# Nanobody edits against Cse2/CasB

The target is the type I-E CRISPR-associated protein Cse2/CasB.

Target sequence: MSVELPDFVALRARFESEAFSNGARAELRRLPDMESVALCPALYRLFPGQKPDDRHLRLAFLLPCCKHDAKAKSLGTQLAKAKVSEARVLQVARAHSPLDLIQLRRLLTHAEPAVNWAEFGKTLWYWGDRARRQLVEDYYLAQFPLAKGAQQ

Starting nanobody, numbered sequentially along the chain: QVQLVETGGGLVQPGGSLRLSCTASGYTIDDSASNWVRQAPGKGLEWLSGITERTGRTRYVDSVKGRFTISRDNAKNTLYLQMNSLQPDDTAVYFCAGGSGDYRTIEYYQYWGQGTQVTVSS

The predicted pose of the binder on its target:
């Protein structure tokens, strides 16, 4: 059968916990690229007893960048609220693995948007062309809301 | 424009082998996870196997583990499924699919091939 989804909110809480340690947090914050994630000891503290794959690597890479807010809207909506430029959003969306996530990490570190980790974690877990397109759509719909009477 | 094209299907005797290929265009096969899915007559879609884009980790549904091997050749932009010890209940249309970071959740695959028929009968 399928592997169950991580509890993404609990994962972010684990990152923030005293038990995780300041050293492990610093290891994740210092990651320069996606290639380095698999060699980071903190990865294995996030996912004990598991054999990490690209899904886990994406979570660990982005985990330090955003605090959890259960009321936050989609990432694209939150970036529009934070007044992130179109160019920065498109830079992420037009890139492909692994550059897309490197650019996303840079963008999030700069913008520090609120995210709902329940949804953001799923976005990273299923990350691909659909997620990149959804980021753009959500950003522009928030920036240029649909005309009155056409909104749905 | 993204296109996935499966080849290598056909008629085979029980116990036989086939190698399926899936060539991608408009899309690089290592951008996201790549998967094989089948649909037997009168049945729903069944995920069979996946390979992750960077680490290359493979997963298999229990019913094919040990008999089927997923692999890919990034230089040829091609995904493979080597199928050994085929039995009549392996008869299905076989699809390659991708576009999601997850290698098991069929609902999230954005790109699908048209499928190739595999028939196992004596």
């Amino acid at each position: 059968m399928s592997v169950e989804l991580p509890d993404f909110v609990a994962l972010r809480a684990r990152f923030e916990s005293e038990a995780f340690s300041n050293g492990a947090r610093a290891e994740l914050r210092r990651l320069p690229d996606m290639e380095s994630v698999a060699l980071c000891p903190a990865l294995y503290r996030l996912f004990p007893g598991q054999k990490p794959d690209d899904r886990h690597l994406r979570l660990a890479f982005l985990l330090p960048c955003c605090k959890h807010d259960a009321k936050a809207k989609s990432l694209g909506t939150q970036l529009a609220k934070a007044k992130v430029s179109e160019a920065r959003v498109l830079q992420v969306a037009r890139a492909h693995s692994p550059l897309d996530l490197i650019q996303l990490r840079r963008l999030l570190t700069h913008a520090e948007p609120a995210v709902n980790w329940a949804e953001f974690g799923k976005t990273l877990w299923y990350w691909g062309d659909r997620a990149r397109r959804q980021l753009v759509e959500d950003y522009y719909l928030a920036q240029f809301p649909l005309a009155k009477g056409a909104q749905q | 424009q993204v296109q996935l094209v499966e080849t290598g299907g056909g008629l085979v005797q029980p116990g036989g082998s086939l190698r399926l290929s899936c060539t991608a265009s408009g899309y690089t096969i290592d951008d996201s996870a790549s998967n094989w899915v089948r649909q037997a007559p009168g049945k729903g879609l069944e995920w069979l196997s996946g390979i992750t884009e960077r680490t290359g980790r493979t997963r298999y549904v229990d019913s094919v583990k040990g008999r089927f091997t997923i692999s890919r050749d990034n230089a040829k932009n091609t995904l493979y499924l080597q199928m050994n010890s085929l039995q009549p209940d392996d008869t299905a249309v076989y699809f390659c699919a991708g576009g999601s970071g997850d290698y098991r959740t069929i609902e999230y695959y954005q790109y699908w091939g048209q499928g190739t028929q595999v028939t196992v009968s004596s």

All structures and binding outcomes here are computed, not measured.

## The binder's CDR3 and CDR2 loops

With the starting nanobody as the incumbent, is predicted binding stronger or weaker for the G99P mutant?

Weaker, so the incumbent stays. Proline restricts the backbone at this CDR3 position, but neither version is placed reliably on the target, so contacts cannot explain the result.

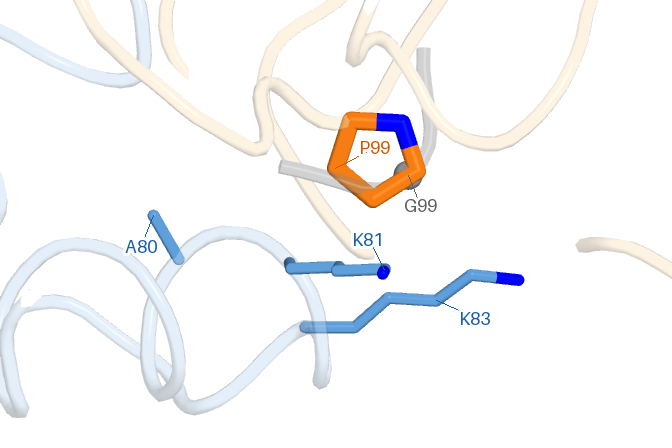
G99P near target Ala80, Lys81 and Lys83, with the old binder overlaid on the new pose (old side chain gray, new one orange, target residues blue). Dashes in these pictures mark polar contacts in a single prediction; a bond that most other predictions lack is treated as absent in the text.

What is the expected binding outcome of R57W?

Probably diminished binding. This CDR2 edit trades a positive charge for a bulky aromatic ring. The binding mode remains uncertain, as does the cause, and the edit is dropped.

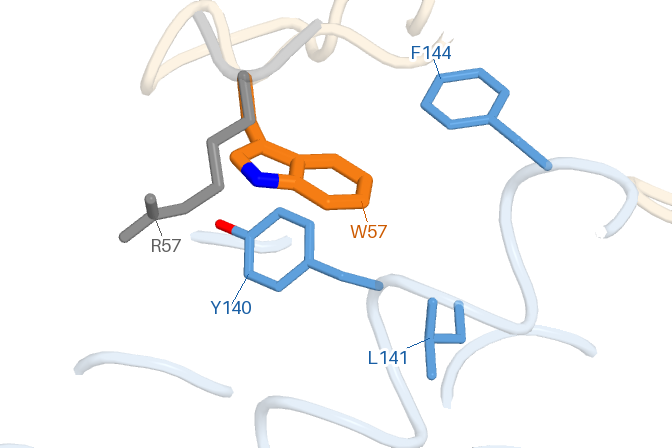
R57W near target Tyr140, Leu141 and Phe144, with the old binder overlaid on the new pose.

Is the G99R mutant modelled as a stronger binder than the incumbent, or a weaker one?

A weaker one, again without a dependable placement. Since both proline and arginine lose here, CDR3 may need the smallness or flexibility of Gly99, which stays.

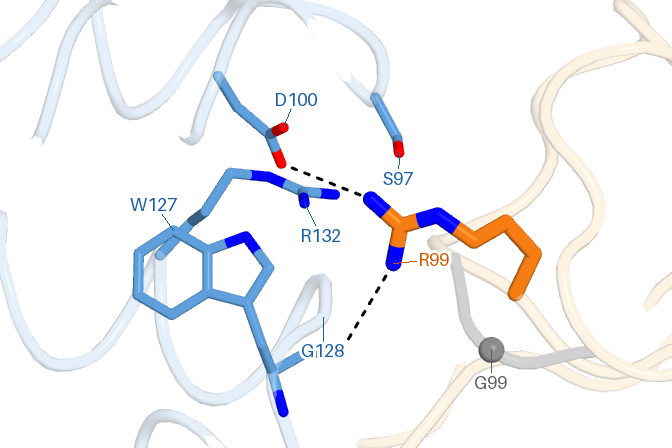
G99R near target Ser97, Asp100, Trp127 and Arg132, with the old binder overlaid on the new pose.

Is R104E bad news for binding?

No, good news: predicted binding rises, and this mutant becomes the incumbent. The nanobody now takes a defined position, although Glu104 in CDR3 only grazes target Met1. That contact explains little. Reversing the charge may instead relieve repulsion from nearby target Arg55.

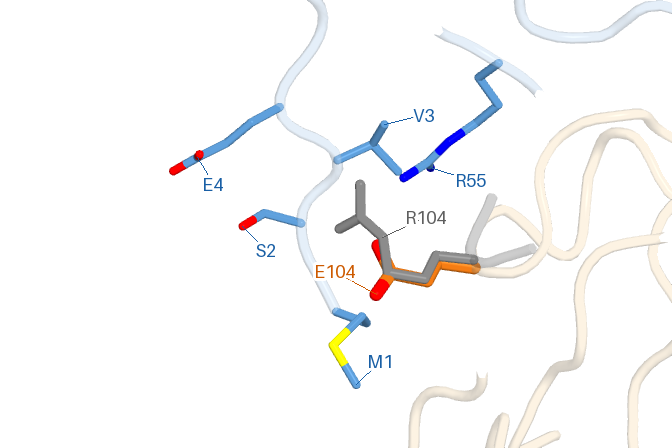
R104E with target Met1, Ser2, Val3, Glu4 and Arg55.

## CDR3 beside target Tyr126

Which word fits the Y108V mutant's predicted binding: stronger or weaker?

Neither; it is about equal, and the incumbent keeps Tyr108. Both side chains rest against target Tyr126, and the valine mutant adds a backbone hydrogen bond to target Arg130. Elsewhere, binder Tyr103, Glu104 and Gln110 gain packing contacts, while Tyr103 loses its hydrogen bond to target Arg55. The ring at 108 appears dispensable.

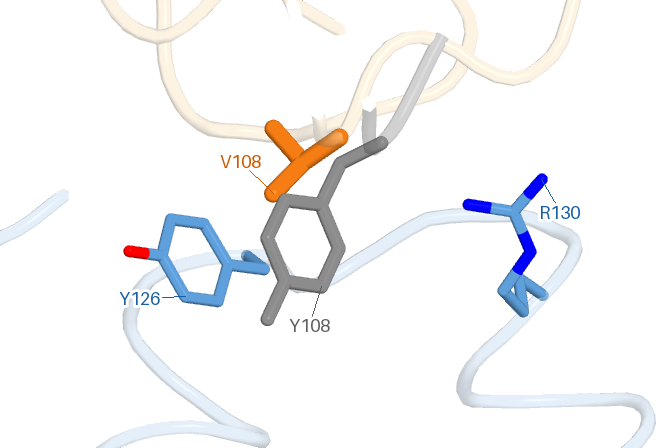
Y108V with target Tyr126 and Arg130.

What is D102Y expected to do to binding?

Probably diminish it greatly, so the edit is dropped. Binder Asp102 forms a salt bridge with target Arg55, hydrogen-bonds to Trp125 and lies against Trp125 and Tyr126. With tyrosine, the complex is no longer modelled reliably, perhaps because the large ring crowds this spot.

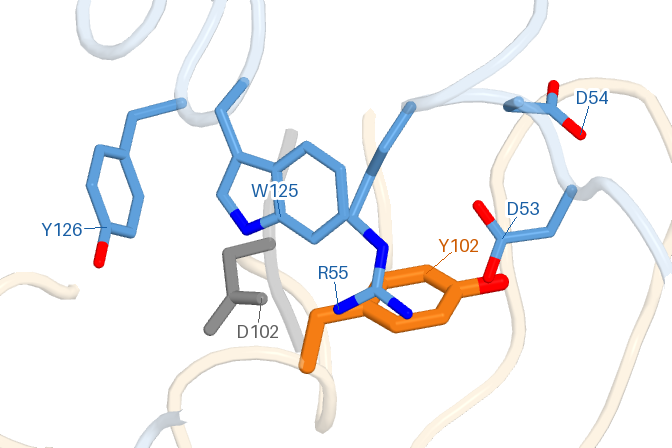
D102Y overlaid on the earlier pose, with target Asp53, Asp54, Arg55, Trp125 and Tyr126.

Which better describes the T105M mutant: a stronger predicted binder than the incumbent, or a weaker one?

A far weaker one, and the incumbent stands. Binder Thr105 sits against target Tyr126, whereas methionine leaves the nanobody without a settled position. A long, nonpolar side chain may fit poorly where a short, polar one is accommodated.

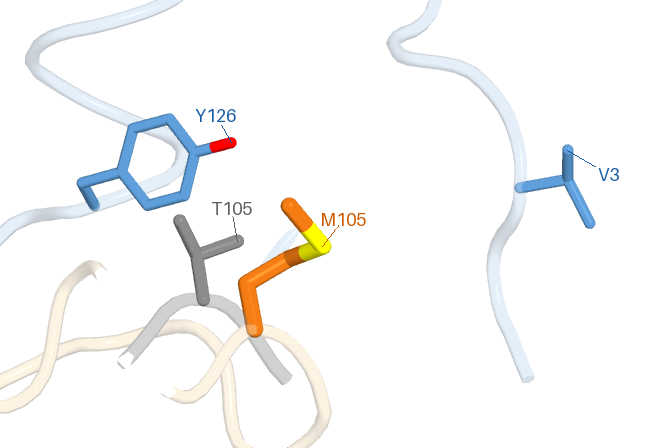
T105M with target Val3 and Tyr126.

## CDR1 near target Ser97

Does D30H spell trouble for binding?

Yes, predicted binding suffers, and Asp30 stays. This binder residue only brushes target Ser97, yet histidine makes the whole placement uncertain. Direct contacts do not account for the loss.

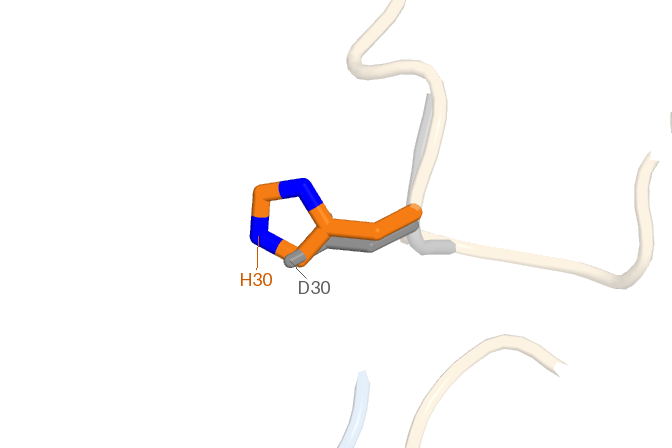
D30H, with no target residue close enough to draw.

Is computed binding stronger or weaker with D31I?

Far weaker, so Asp31 is retained. This binder aspartate lies against target His96, hydrogen-bonds to the Ser97 backbone and forms a salt bridge with Arg132. Isoleucine can supply neither polar contact, and the mutant has no clear binding mode. Those bonds seem to outweigh any repulsion from nearby target Asp129.

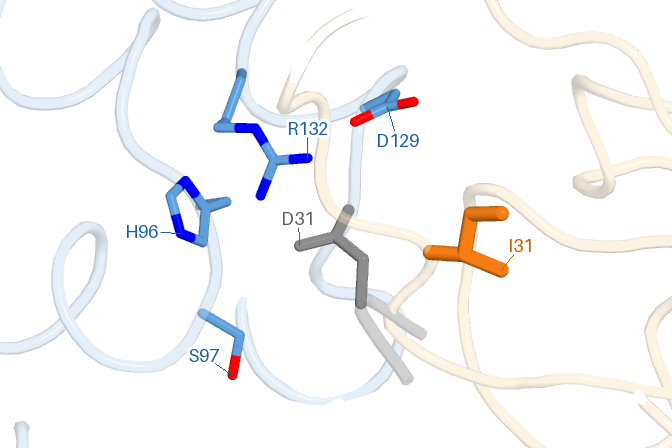
D31I with target His96, Ser97, Asp129 and Arg132.

## CDR2 and CDR3 around target Asp54, Arg55 and Tyr126

What binding outcome is expected from T55N?

Probably much diminished binding, leaving the incumbent in place. Thr55 in CDR2 nestles against target Asp54 and makes both backbone and side-chain hydrogen bonds to it. Asparagine is also polar but yields no trustworthy complex, suggesting that threonine's shape and hydroxyl position matter.

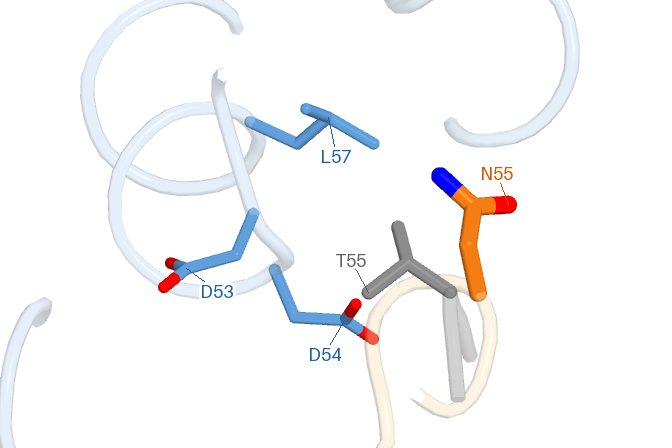
T55N overlaid on the earlier pose, with target Asp53, Asp54 and Leu57.

Does E53V/Y103H give a stronger or a weaker predicted binder than the incumbent?

A far weaker one, and neither edit is kept. Glu53 in CDR2 forms a salt bridge with target Arg58, despite touching the like-charged Asp54. Tyr103 in CDR3 leans on target Arg55 and hydrogen-bonds to it. The double mutant cannot be placed with confidence, and either edit or both could be responsible.

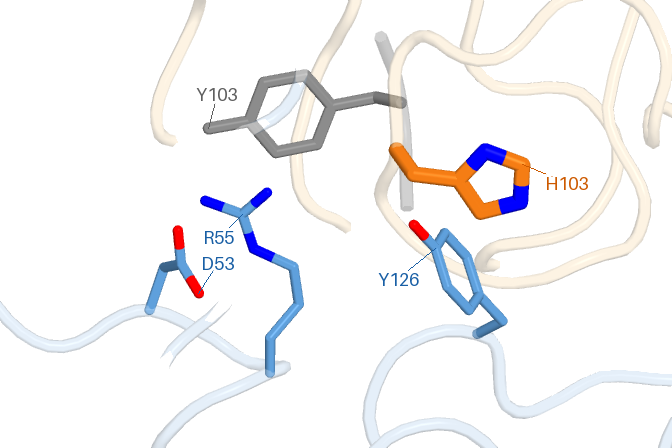
Y103H overlaid on the earlier pose, with target Asp53, Arg55 and Tyr126.

Is T105D bad news for binding?

No, predicted binding improves, making this the incumbent. Binder Asp105 keeps threonine's contact with target Tyr126, adds a hydrogen bond to it and also reaches Val3. Elsewhere, binder Gln110 gains contact with target Arg130, while binder Tyr103 loses its hydrogen bond to target Arg55. Together with the methionine result, this suggests that position 105 suits a short hydrogen-bond acceptor.

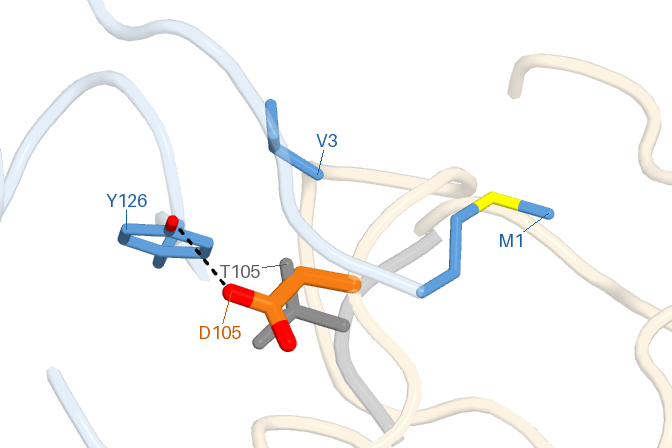
T105D with target Met1, Val3 and Tyr126.

Stronger or weaker: which fits the T52G mutant's predicted binding?

Much stronger, and it becomes the incumbent. Thr52 in CDR2 presses against target Asp54, which glycine hardly reaches. Binder Tyr103 loses a hydrogen bond to target Asp53, and binder Glu104 a salt bridge with target Arg55, so the contacts do not explain the gain. Glycine may relieve crowding or permit a more favorable loop shape.

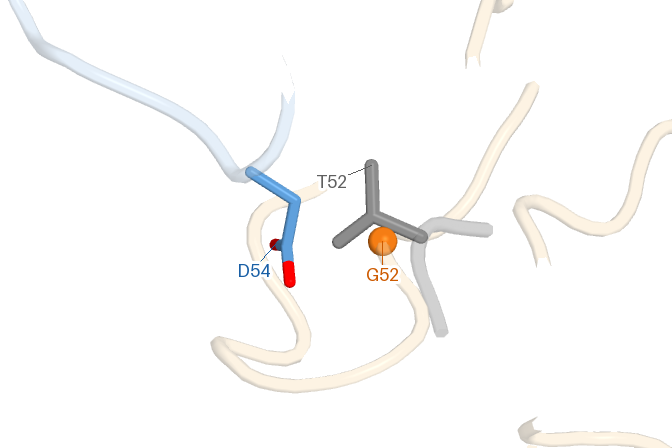
T52G with target Asp54.

What is the expected effect of R54L on binding?

Probably diminished binding, so Arg54 stays. This CDR2 arginine forms a salt bridge with target Glu35, hydrogen-bonds to Ser97 and rests on Pro98. Leucine instead touches target Met34 and Asp54, keeping the backbone hydrogen bond to Asp54. Binder Glu53 also trades packing against that aspartate for a backbone hydrogen bond. The new contacts apparently cannot replace arginine's charge and reach.

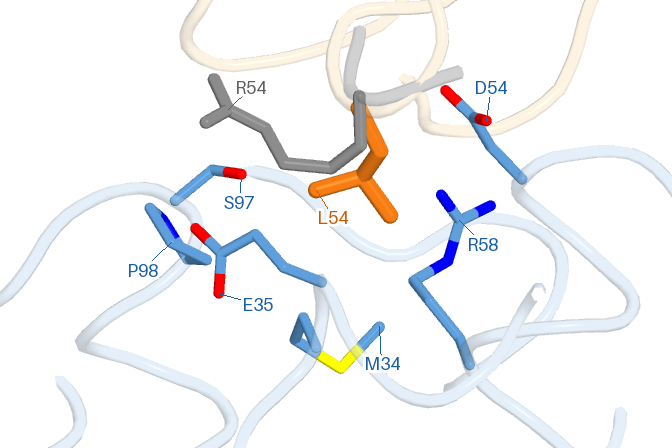
R54L with target Met34, Glu35, Asp54, Arg58, Ser97 and Pro98.

Is the D102G/Q110D mutant modelled as a stronger binder than the incumbent, or a weaker one?

A stronger binder, and both CDR3 edits are carried forward. Gly102 gives up aspartate's salt bridge with target Arg55 and its hydrogen bonds to Trp125, leaving only glancing contacts, but binder Glu104 now pairs with Arg55. Binder Asp110 keeps glutamine's hydrogen bond to the target Arg130 backbone and adds salt bridges with Arg130 and Arg133.

The new charge pairs plausibly help, but neither edit is tested alone. Tolerance of glycine at 102 is consistent with bulk being tyrosine's problem there.

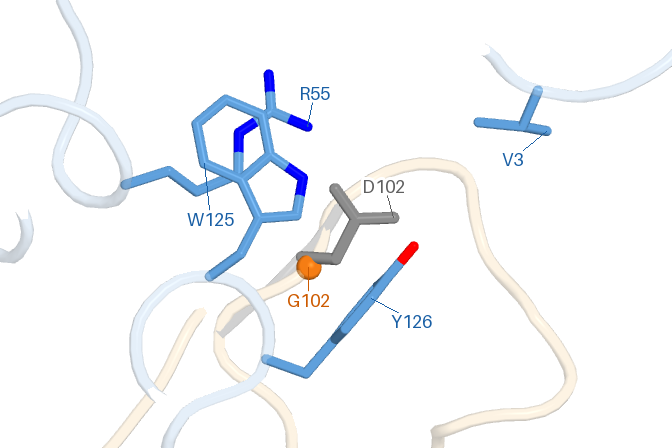
D102G with target Val3, Arg55, Trp125 and Tyr126.

## CDR2 opposite target Asp54

Does G52R hurt binding?

Yes, predicted binding suffers badly, and the edit is dropped. Binder Gly52 just skims target Asp54. Arginine might seem a natural partner for that acid, but the mutant finds no reliable placement, possibly for lack of room.

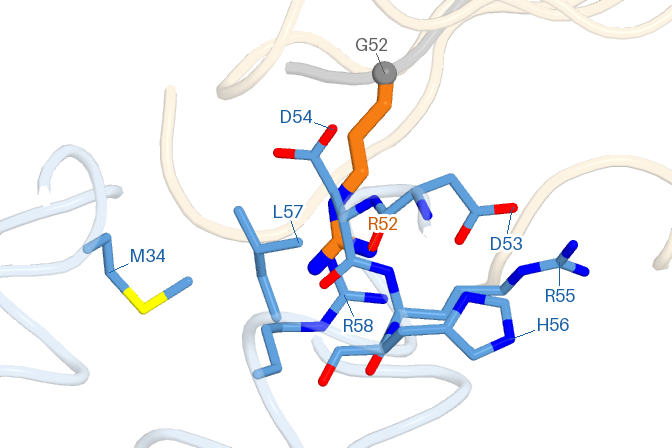
G52R overlaid on the earlier pose, with target Met34 and Asp53 through Arg58.

Is predicted binding stronger or weaker with G52V?

Far weaker, and the incumbent stands. Valine replaces glycine's light touch on target Asp54 with a branched side chain, and the binding mode becomes uncertain. Valine resembles threonine in shape and may bring back similar crowding.

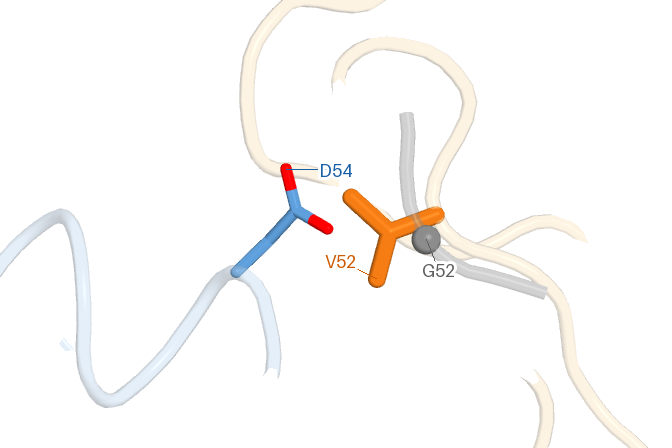
G52V overlaid on the earlier pose, with target Asp54.

What is the expected binding outcome of G52A?

Probably sharply diminished binding, so Gly52 stays. Alanine makes closer contact with target Asp54, but binder Thr55 loses contact with target Leu57, and binder Arg59 loses its hydrogen bond to the target Lys51 backbone. Even a methyl group seems enough to disturb how CDR2 sits.

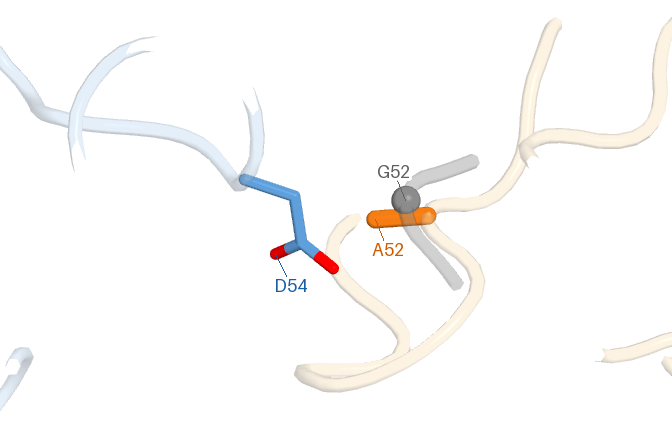
G52A with target Asp54.

## The whole interface

The best design overall carries T52G/D102G/R104E/T105D/Q110D. It is predicted to bind far better than the start, with a confidently modelled interface.

Its sequence: QVQLVETGGGLVQPGGSLRLSCTASGYTIDDSASNWVRQAPGKGLEWLSGIGERTGRTRYVDSVKGRFTISRDNAKNTLYLQMNSLQPDDTAVYFCAGGSGGYEDIEYYDYWGQGTQVTVSS

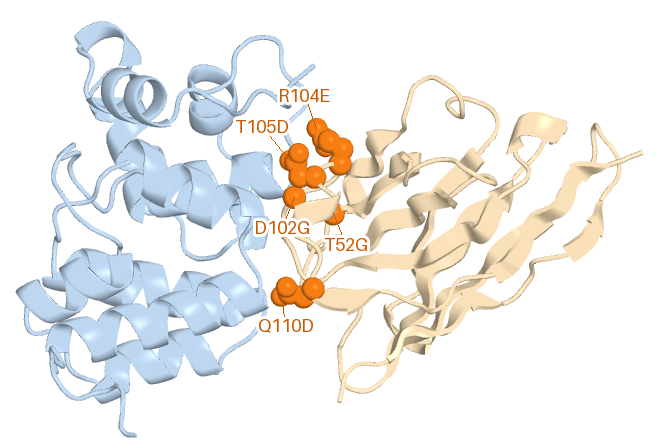
The final complex, with the target pale blue, the binder pale orange and side chains that differ from the start as orange spheres.

The predictions favor acidic binder residues facing the target's arginines: Asp31 with Arg132, Glu53 with Arg58, Glu104 with Arg55, and Asp110 with Arg130 and Arg133. Where the target offers Glu35 and Asp53, binder Arg54 and Arg59 supply the opposite charge, while binder Thr55 provides a compact hydroxyl-bearing side chain for target Asp54.

Around target Tyr126, they favor a short acceptor such as aspartate at binder position 105 and a packing side chain, tyrosine or valine, at 108. Binder Gly101 adds backbone hydrogen bonds to target Tyr126 and Trp127, and binder Tyr103 and Tyr111 lie against target Arg55 and Asp129, respectively.

Finally, the predictions favor glycine at binder position 52 over every alternative tried. They disfavor bulky residues at 102 and 105, arginine at 104, and hydrophobic replacements for Asp31 or Arg54. For less clear reasons, they also favor keeping the binder's Asp30, Arg57 and Gly99.